Researcher: The target is DNA-directed RNA polymerase subunit H from Archaea.

Target sequence: MPDKKAPEHELIPEHSIISKKEGEEILSTYKVSRLQIPKIKAKDAALDGMGAKAGDIVKVTRADGSVNYRLVV

Starting nanobody, numbered sequentially along the chain: QVQLQESGGGLVQAGGSLRLSCAASGRIDSIVSMAWFRQTPGKEREFVAAINWSDGDTLYADSVKGRLTISRGNAKNTVSLQMNVLKPDDTAVYYCAALVIADGQLNLYWGQGTQVTVSS

The predicted pose of the binder on its target:
């Protein structure tokens, strides 16, 4: 009877920490500075269990396939 | 909800020129960067050029340096790609991409693509 994971998974976009190399490629490709990336705190509940550290870039993929980025602080 | 619409594609003879445009519309807090990519059937999407919206700094793929120029267009939220001395190898679907602040988030959007065909 525990089906809370399915509703919770559907309501929370997929978060992943991209590698330092991949993050630098995105910033350099699009000519974007880290100052232009919206921030998320390392202890934010959305990042629980991911081992996120200040300086990491989090890629958020939504159910419709759209992508956004946050900088961990 | 942000939409990107490319225009200006078509058929051109080798050595010719085309100018592509891409307009971003919808709920946009600010544009951070706009870019062009291209894709041929059976290959991965390839970076062409990018421009930072605040300082105008640009980056080009080596294969297009000196022939293609990215710039901000005359209309608001518009980027252009001036394509000169076109080669058959430039034949591809050209996609506009944009990094946009919308709803306080940095989002990546893609256009639907515009076909460029360079005949010999």
């Amino acid at each position: 009877m525990p089906d809370k994971k399915a509703p919770e998974h559907e309501l929370i976009p997929e978060h992943s920490i991209i590698s330092k190399k991949e993050g630098e490629e995105i910033l350099s490709t699009y000519k974007v500075s880290r100052l232009q990336i919206p921030k998320i705190k390392a202890k934010d509940a959305a990042l629980d269990g991911m081992g996120a550290k200040a300086g990491d870039i989090v890629k958020v993929t939504r159910a419709d396939g759209s992508v956004n980025y946050r900088l961990v602080v | 909800q942000v939409q990107l619409q490319e225009s200006g594609g078509g058929l051109v003879q080798a050595g010719g020129s085309l100018r592509l445009s891409c307009a971003a519309s919808g709920r946009i807090d600010s544009i951070v960067s706009m870019a062009w990519f291209r894709q041929t059937p059976g290959k991965e999407r390839e970076f062409v050029a990018a421009i930072n919206w605040s300082d105008g700094d640009t980056l080009y793929a080596d294969s297009v340096k000196g022939r293609l120029t990215i710039s901000r267009g005359n209309a608001k939220n518009t980027v252009s790609l001036q394509m000169n001395v076109l080669k058959p190898d430039d034949t591809a679907v050209y996609y506009c991409a944009a990094l946009v602040i919308a709803d306080g988030q940095l989002n990546l959007y893609w256009g639907q693509g515009t076909q460029v065909t360079v005949s010999s």

Modeller: All structures and outcomes here are computed rather than measured, with each effect judged at the predicted binding interface.

Researcher: If the starting nanobody acquires V32N in CDR1, which direction is binding predicted to move?

Modeller: Downward, most likely. The binder's V32 rests against the target's own V32 and Q36, and with asparagine there the nanobody can't be placed reliably on the target. Asparagine is close to valine in size but polar, so I infer that its amide is a poor partner for the target's nonpolar valine. The starting design remains the current lead.

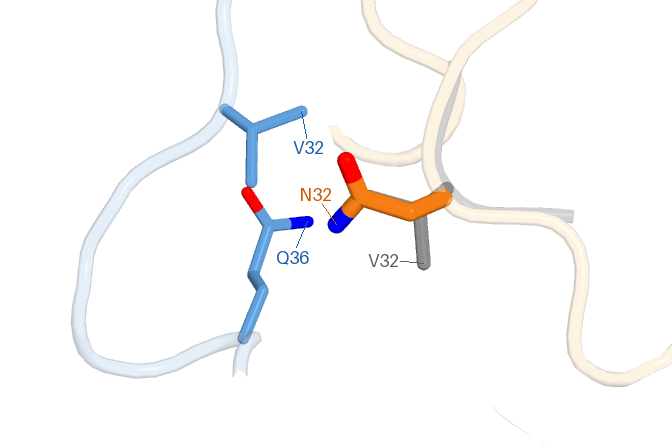
V32N is overlaid on the earlier design's pose near target V32 and Q36, with the old side chain gray, the new one orange and target residues blue. Each close-up shows one of several predicted models, with close polar atoms joined by dashes; a bond that most other predictions lack is treated as absent in the text.

Researcher: Is the L59F variant, in CDR2, predicted to be a stronger binder?

Modeller: No, it's predicted to be weaker. The binder's L59 lies against target T29 and K31, while the variant yields no trustworthy complex. Phenylalanine keeps the position hydrophobic, which suggests a problem of shape: a flat, rigid ring may not settle where the branched leucine does. Leucine stays.

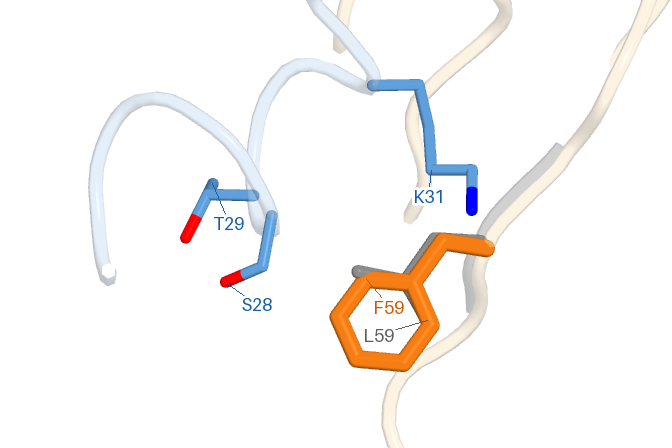
L59F is shown with target S28, T29 and K31.

Researcher: Is modelled binding to the target worse or better with T58I, one position earlier in CDR2?

Modeller: Better, in the prediction. The binder's threonine only grazes target K31, and isoleucine does the same, so the contacts don't explain the gain. Both side chains branch at the beta carbon, but isoleucine is larger and has no hydroxyl. Any benefit to the nanobody's own local structure is a guess. T58I is carried forward in the current lead.

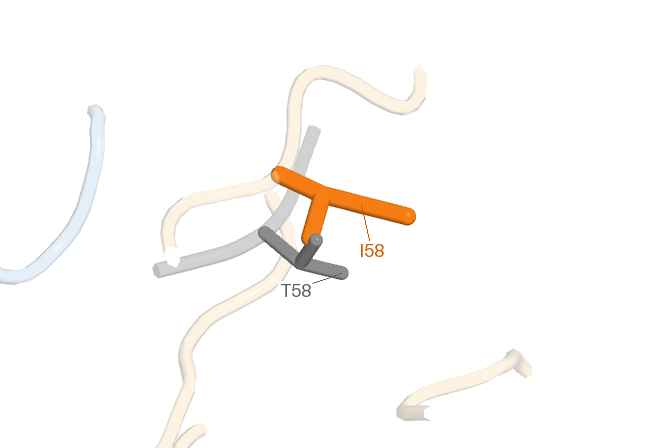
T58I is shown with no target residue close enough to be drawn.

Researcher: Tell me what A35Y, in CDR1, does to predicted affinity for the target.

Modeller: It lowers predicted affinity sharply. The binder's A35 touches target Y30, a residue also surrounded in the starting design by binder S33, F37, A50, L99 and L108. With tyrosine at 35, no dependable binding arrangement emerges. Alanine's small methyl group probably leaves room for the target's ring, and a tyrosine on the binder would compete for that space. The swap is dropped.

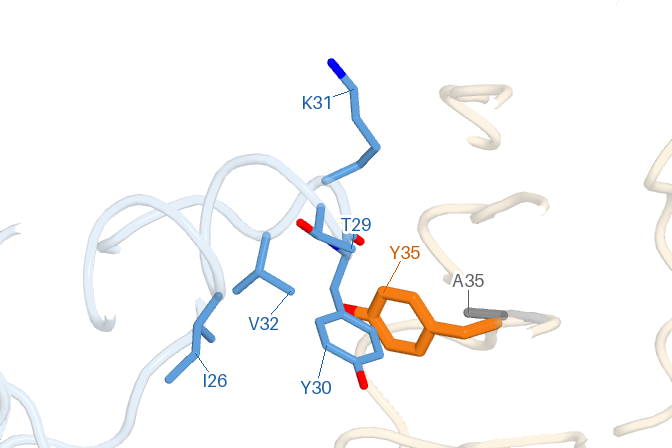
A35Y is overlaid on the earlier design's pose, with target I26, T29, Y30, K31 and V32.

Researcher: Consider L59I in CDR2. Is it expected to raise, lower or preserve binding?

Modeller: It's expected to lower it. The variant's placement is too uncertain to say what becomes of leucine's contacts with target T29 and K31. Isoleucine has the same atoms as leucine but branches closer to the backbone. Taken with L59F, that suggests hydrophobicity alone isn't enough here, and that leucine's particular outline matters. The current lead keeps L59.

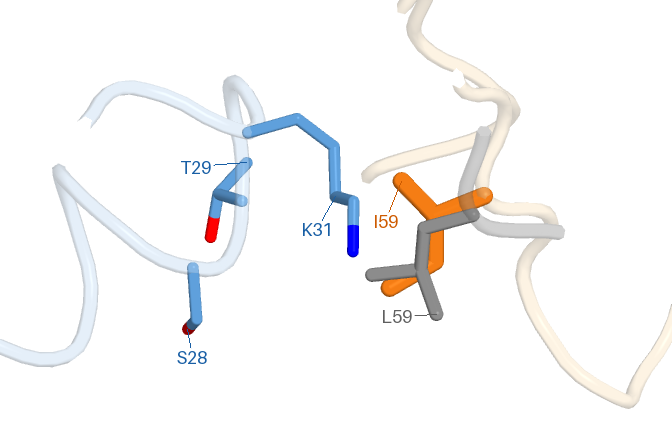
L59I is shown beside target S28, T29 and K31.

Researcher: Would the nanobody be predicted to bind better or worse after V32W in CDR1?

Modeller: Much worse, according to the prediction. Valine fits against target V32 and Q36, whereas the tryptophan variant has no convincing position on the target. An indole offers plenty of nonpolar surface, but it needs far more room. My reading is that this site can be upset by bulk as well as by the polarity of asparagine. Valine is retained.

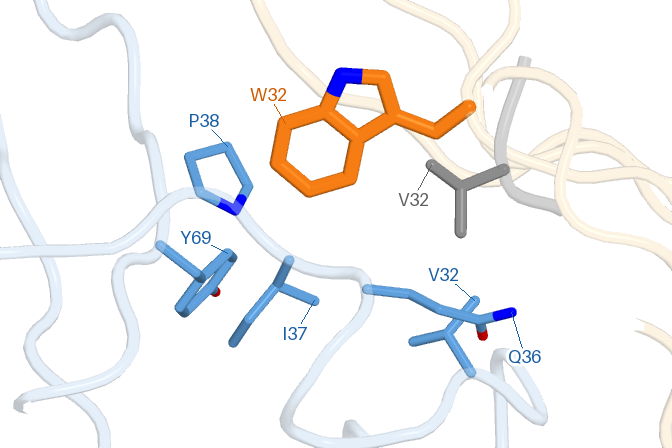
V32W is shown with target V32, Q36, I37, P38 and Y69.

Researcher: Suppose the current lead acquires I58Q in CDR2. Which way would computed binding move?

Modeller: Downward, most likely. Glutamine, like isoleucine, makes only marginal contact with target K31, so again the interface offers no explanation. Isoleucine now ranks above both threonine and glutamine, which is consistent with a preference for a nonpolar side chain at this position, though the cause is unclear. I58 stays.

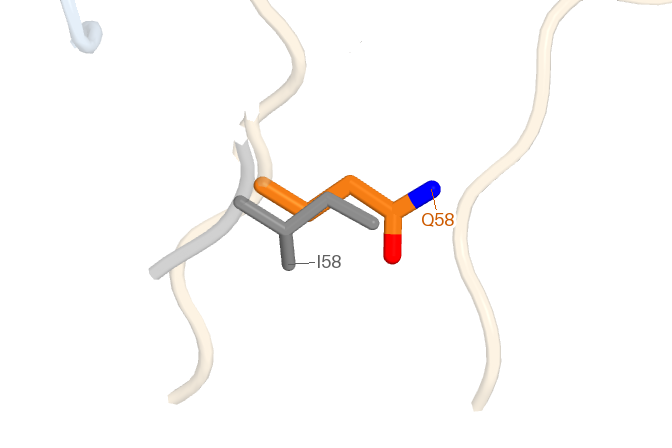
I58Q is shown without target residues, as none is near enough to draw.

Researcher: Does L108F, in CDR3, make a stronger binder in the predictions?

Modeller: No, it's modelled as a weaker one. The binder's L108 is among the side chains that enclose target Y30. Aromatic rings can pair favorably, but only with the right spacing and angle, and the phenylalanine variant gives no reliable complex in which to look for that. It may crowd a site that leucine already fills well. The current lead is unchanged.

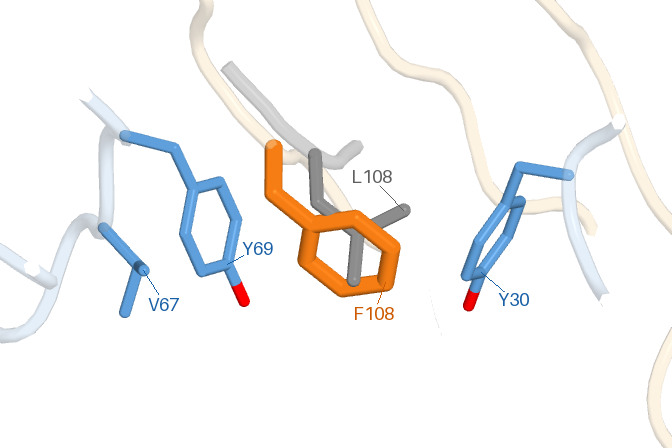
L108F is shown with target Y30, V67 and Y69.

Researcher: Is predicted binding worse or better with I101F, also in CDR3?

Modeller: Worse. The binder's I101 leans on target P38, making a nonpolar contact with the proline ring. Proline often sits well against aromatic side chains, yet with phenylalanine the bound arrangement becomes uncertain. I infer that the loop holds this position at a distance or angle better suited to the smaller isoleucine, which is kept.

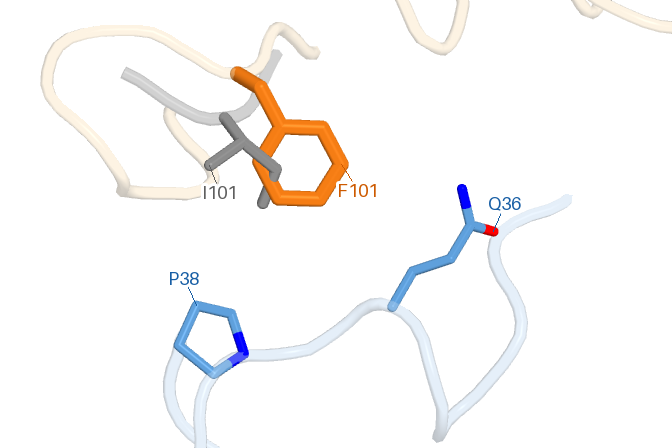
I101F is shown next to target Q36 and P38.

Researcher: What does G104N, in CDR3, do to modelled affinity?

Modeller: It raises modelled affinity substantially. The binder's G104 only brushes target P38, whereas N104 makes a backbone hydrogen bond to target R70. Its neighbors adjust too: binder Q105 gains contact with target R70, and binder L106 leaves target P38 and settles against target Y69.

Glycine is very flexible, and asparagine is more restricted while still tolerating many of the turn shapes that glycine adopts. The swap may therefore steady the loop in a shape that suits the target strand carrying Y69 and R70. G104N joins T58I in the current lead.

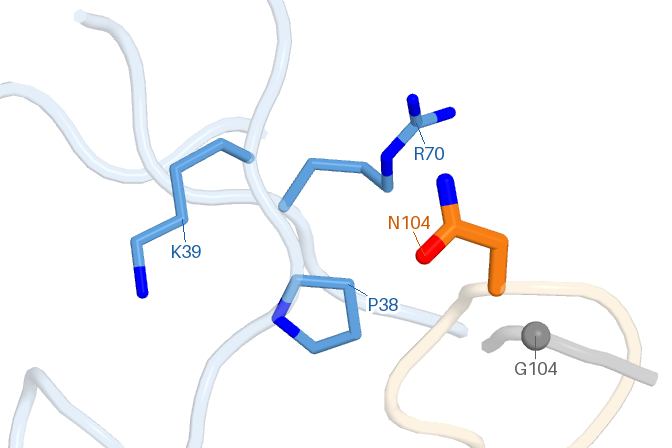
G104N is shown with target P38, K39 and R70.

Researcher: Take Q105I, the next position in CDR3. Does it raise, lower or preserve predicted binding?

Modeller: It lowers predicted binding by a wide margin. The binder's Q105 hydrogen bonds to target R62 and lies along target N68 and R70. Of those, isoleucine keeps only N68. Binder N107 also loses its contact with target N68, and binder L106 regains target P38. A rigid, beta-branched side chain may shift the loop against the target strand, but this trial can't tell us which contact change matters most. The swap isn't kept.

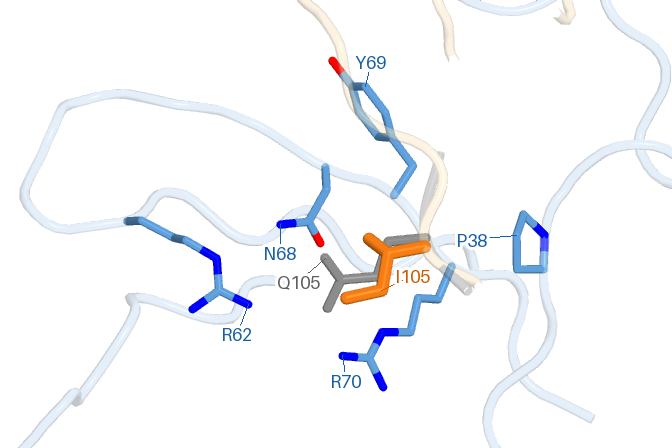
Q105I is shown among target P38, R62, N68, Y69 and R70.

Researcher: Would the current lead be expected to bind better or worse after L59Y in CDR2?

Modeller: Far worse, going by the prediction. Leucine touches target T29 and K31, while tyrosine holds on to K31 and loses T29. Over in CDR3, binder Q105 also loses contact with target R70. Phenylalanine, isoleucine and tyrosine all fall short at 59, so the likeliest reading is that leucine's shape is especially suited to spanning T29 and K31. It stays in place.

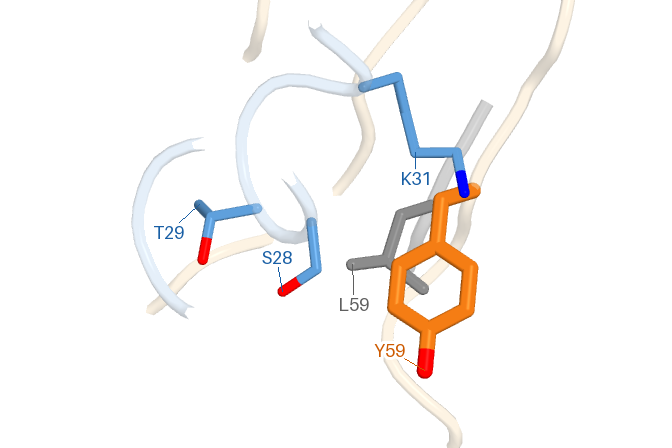
L59Y is shown alongside target S28, T29 and K31.

Researcher: If the current lead takes on L99V in CDR3, where is binding predicted to go?

Modeller: Steeply downward, most likely. The binder's L99 reaches target Y30 and Y69. The shorter valine still meets Y30 but touches target V32 in place of Y69. The changes spread: binder S33 no longer nestles against target Y30, binder N52 loses its hydrogen bond to target Q36, and binder I101 gives up target P38, which binder L106 picks up. Leucine's reach seems to help seat the whole binding surface, so L99 is retained.

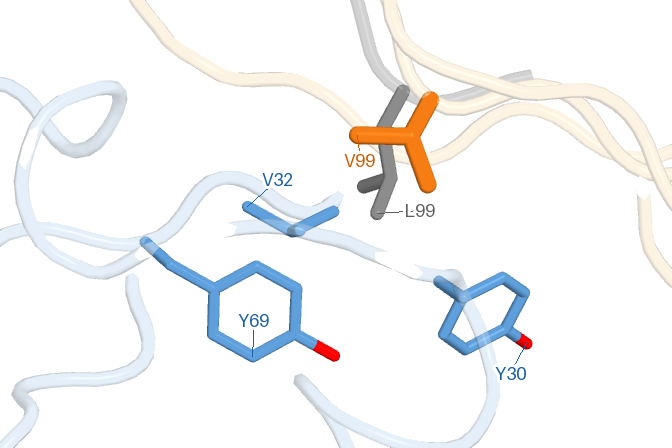
L99V is shown with target Y30, V32 and Y69.

Researcher: Is the L106I variant, in CDR3, computed to bind more strongly?

Modeller: No, it's computed to bind much more weakly. The binder's L106 rests against target Y69 and shares a backbone-to-backbone hydrogen bond with it. With isoleucine, the complex can't be modelled with any assurance. Moving the branch next to the main chain could disturb both the side-chain fit and that backbone pairing, though this is an inference. The current lead keeps leucine.

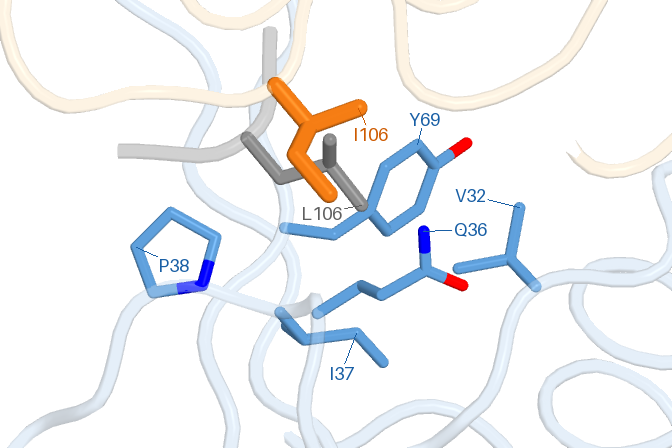
L106I is shown with target V32, Q36, I37, P38 and Y69.

Researcher: Is binding predicted to be worse or better with Q105A in CDR3?

Modeller: Better. Alanine gives up glutamine's hydrogen bond to target R62 but stays in contact with target N68 and R70. That bond is evidently dispensable, so its loss alone is unlikely to explain Q105I, which also loses R70 and disturbs its neighbors. A small side chain may let the loop lie close to the strand, without isoleucine's bulk near the backbone or the cost of immobilizing a flexible glutamine. Q105A enters the current lead, alongside T58I/G104N.

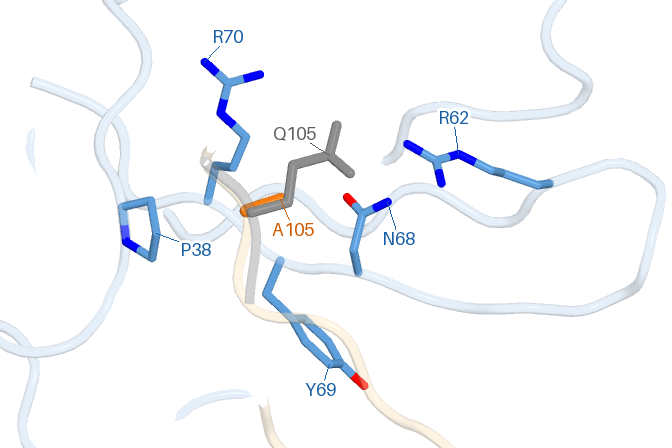
Q105A is shown among target P38, R62, N68, Y69 and R70.

Researcher: Tell me how N52S, in CDR2, affects computed affinity.

Modeller: It leaves computed affinity about unchanged. The binder's N52 sits against target K31 and hydrogen bonds to that residue's backbone and to target Q36. Serine is left with only a glancing contact to K31. Binder S33 also loses its snug fit against target Y30, and binder L59 loses target K31. The contacts don't explain why so much change costs so little, although exposed hydrogen bonds often add little because water can replace them. The current lead keeps N52.

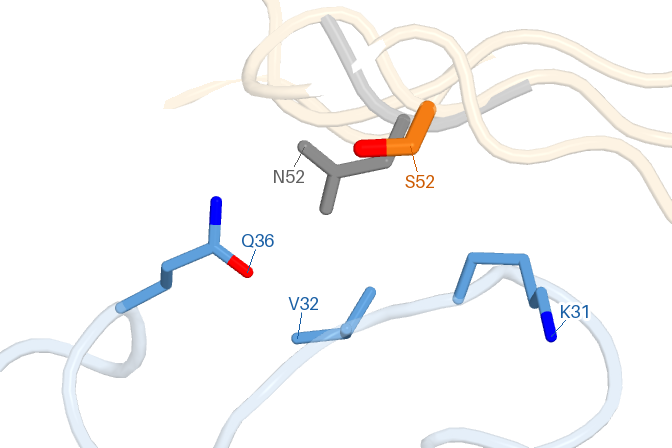
N52S is shown with target K31, V32 and Q36.

Researcher: Consider N104D in CDR3. Is it predicted to raise, lower or preserve binding?

Modeller: It's predicted to preserve it. Aspartate makes the same backbone hydrogen bond to target R70 that asparagine does. The side chains are nearly identical in shape, and adding a negative charge near the arginine brings no clear benefit. That fits the idea that this position works through loop geometry more than charge. N104 remains.

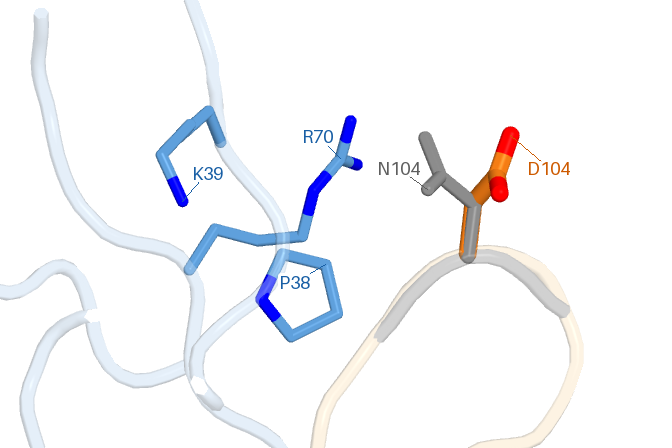
N104D is shown beside target P38, K39 and R70.

Researcher: Would modelled binding be better or worse after V32Y in CDR1?

Modeller: Much worse, apparently. Valine's fit against target V32 and Q36 gives way to a complex too uncertain to interpret. Tyrosine echoes tryptophan here: both large rings cost a great deal, and the small, polar asparagine is also unfavorable. The site appears to suit a compact, nonpolar side chain, and the binder keeps its valine.

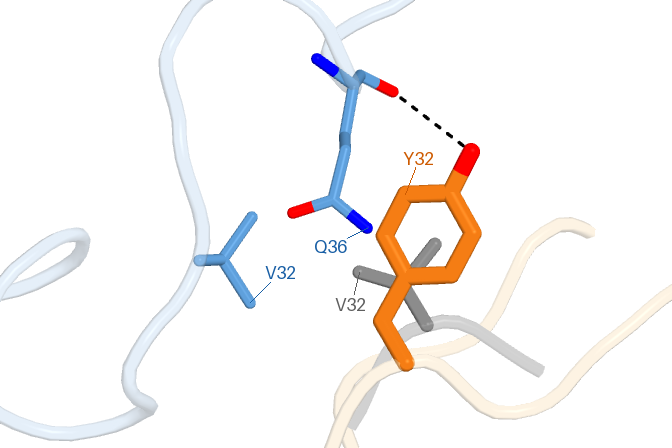
V32Y is shown with target V32 and Q36.

Researcher: Which design comes out best overall?

Modeller: The nanobody carrying T58I/G104N/Q105A. It's predicted to bind far better than the starting design, and its interface is modelled with confidence.

Its sequence is: QVQLQESGGGLVQAGGSLRLSCAASGRIDSIVSMAWFRQTPGKEREFVAAINWSDGDILYADSVKGRLTISRGNAKNTVSLQMNVLKPDDTAVYYCAALVIADNALNLYWGQGTQVTVSS

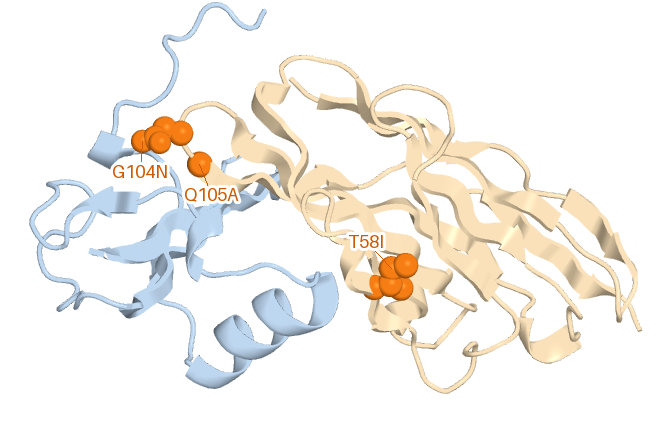
The whole final complex is shown with the target pale blue, the binder pale orange and the side chains changed by T58I/G104N/Q105A as orange spheres.

Researcher: What does this target want from a binder?

Modeller: The predictions favor a close, largely nonpolar enclosure for target Y30, built from binder S33, A35, F37, A50, L99 and L108. Of those tested, 35 does best staying small, and 99 and 108 as leucine. Nearby, they favor a compact valine at binder 32 against target V32 and Q36, leucine at 59 across target T29 and K31, and isoleucine at 101 on target P38.

They also favor a CDR3 that lies along the target strand from V67 to R70, held by backbone hydrogen bonds involving binder 104, 106 and 108. That goes with asparagine or aspartate at 104 in preference to glycine, alanine at 105 and leucine at 106. In CDR2, isoleucine is preferred at 58 for reasons the contacts don't reveal, and 52 accepts asparagine or serine. The salt bridge from binder D57 to target K31 and the contact of binder F47 with target T29 are present but untested.

The changes the predictions disfavor are aromatic rings at binder 32, 35, 59, 101 and 108, a polar amide at 32 or 58, and beta-branched replacements at 59, 99, 105 and 106. At this interface, even exchanging leucine for isoleucine can weaken predicted binding, so a side chain's shape needs as much attention as its hydrophobicity.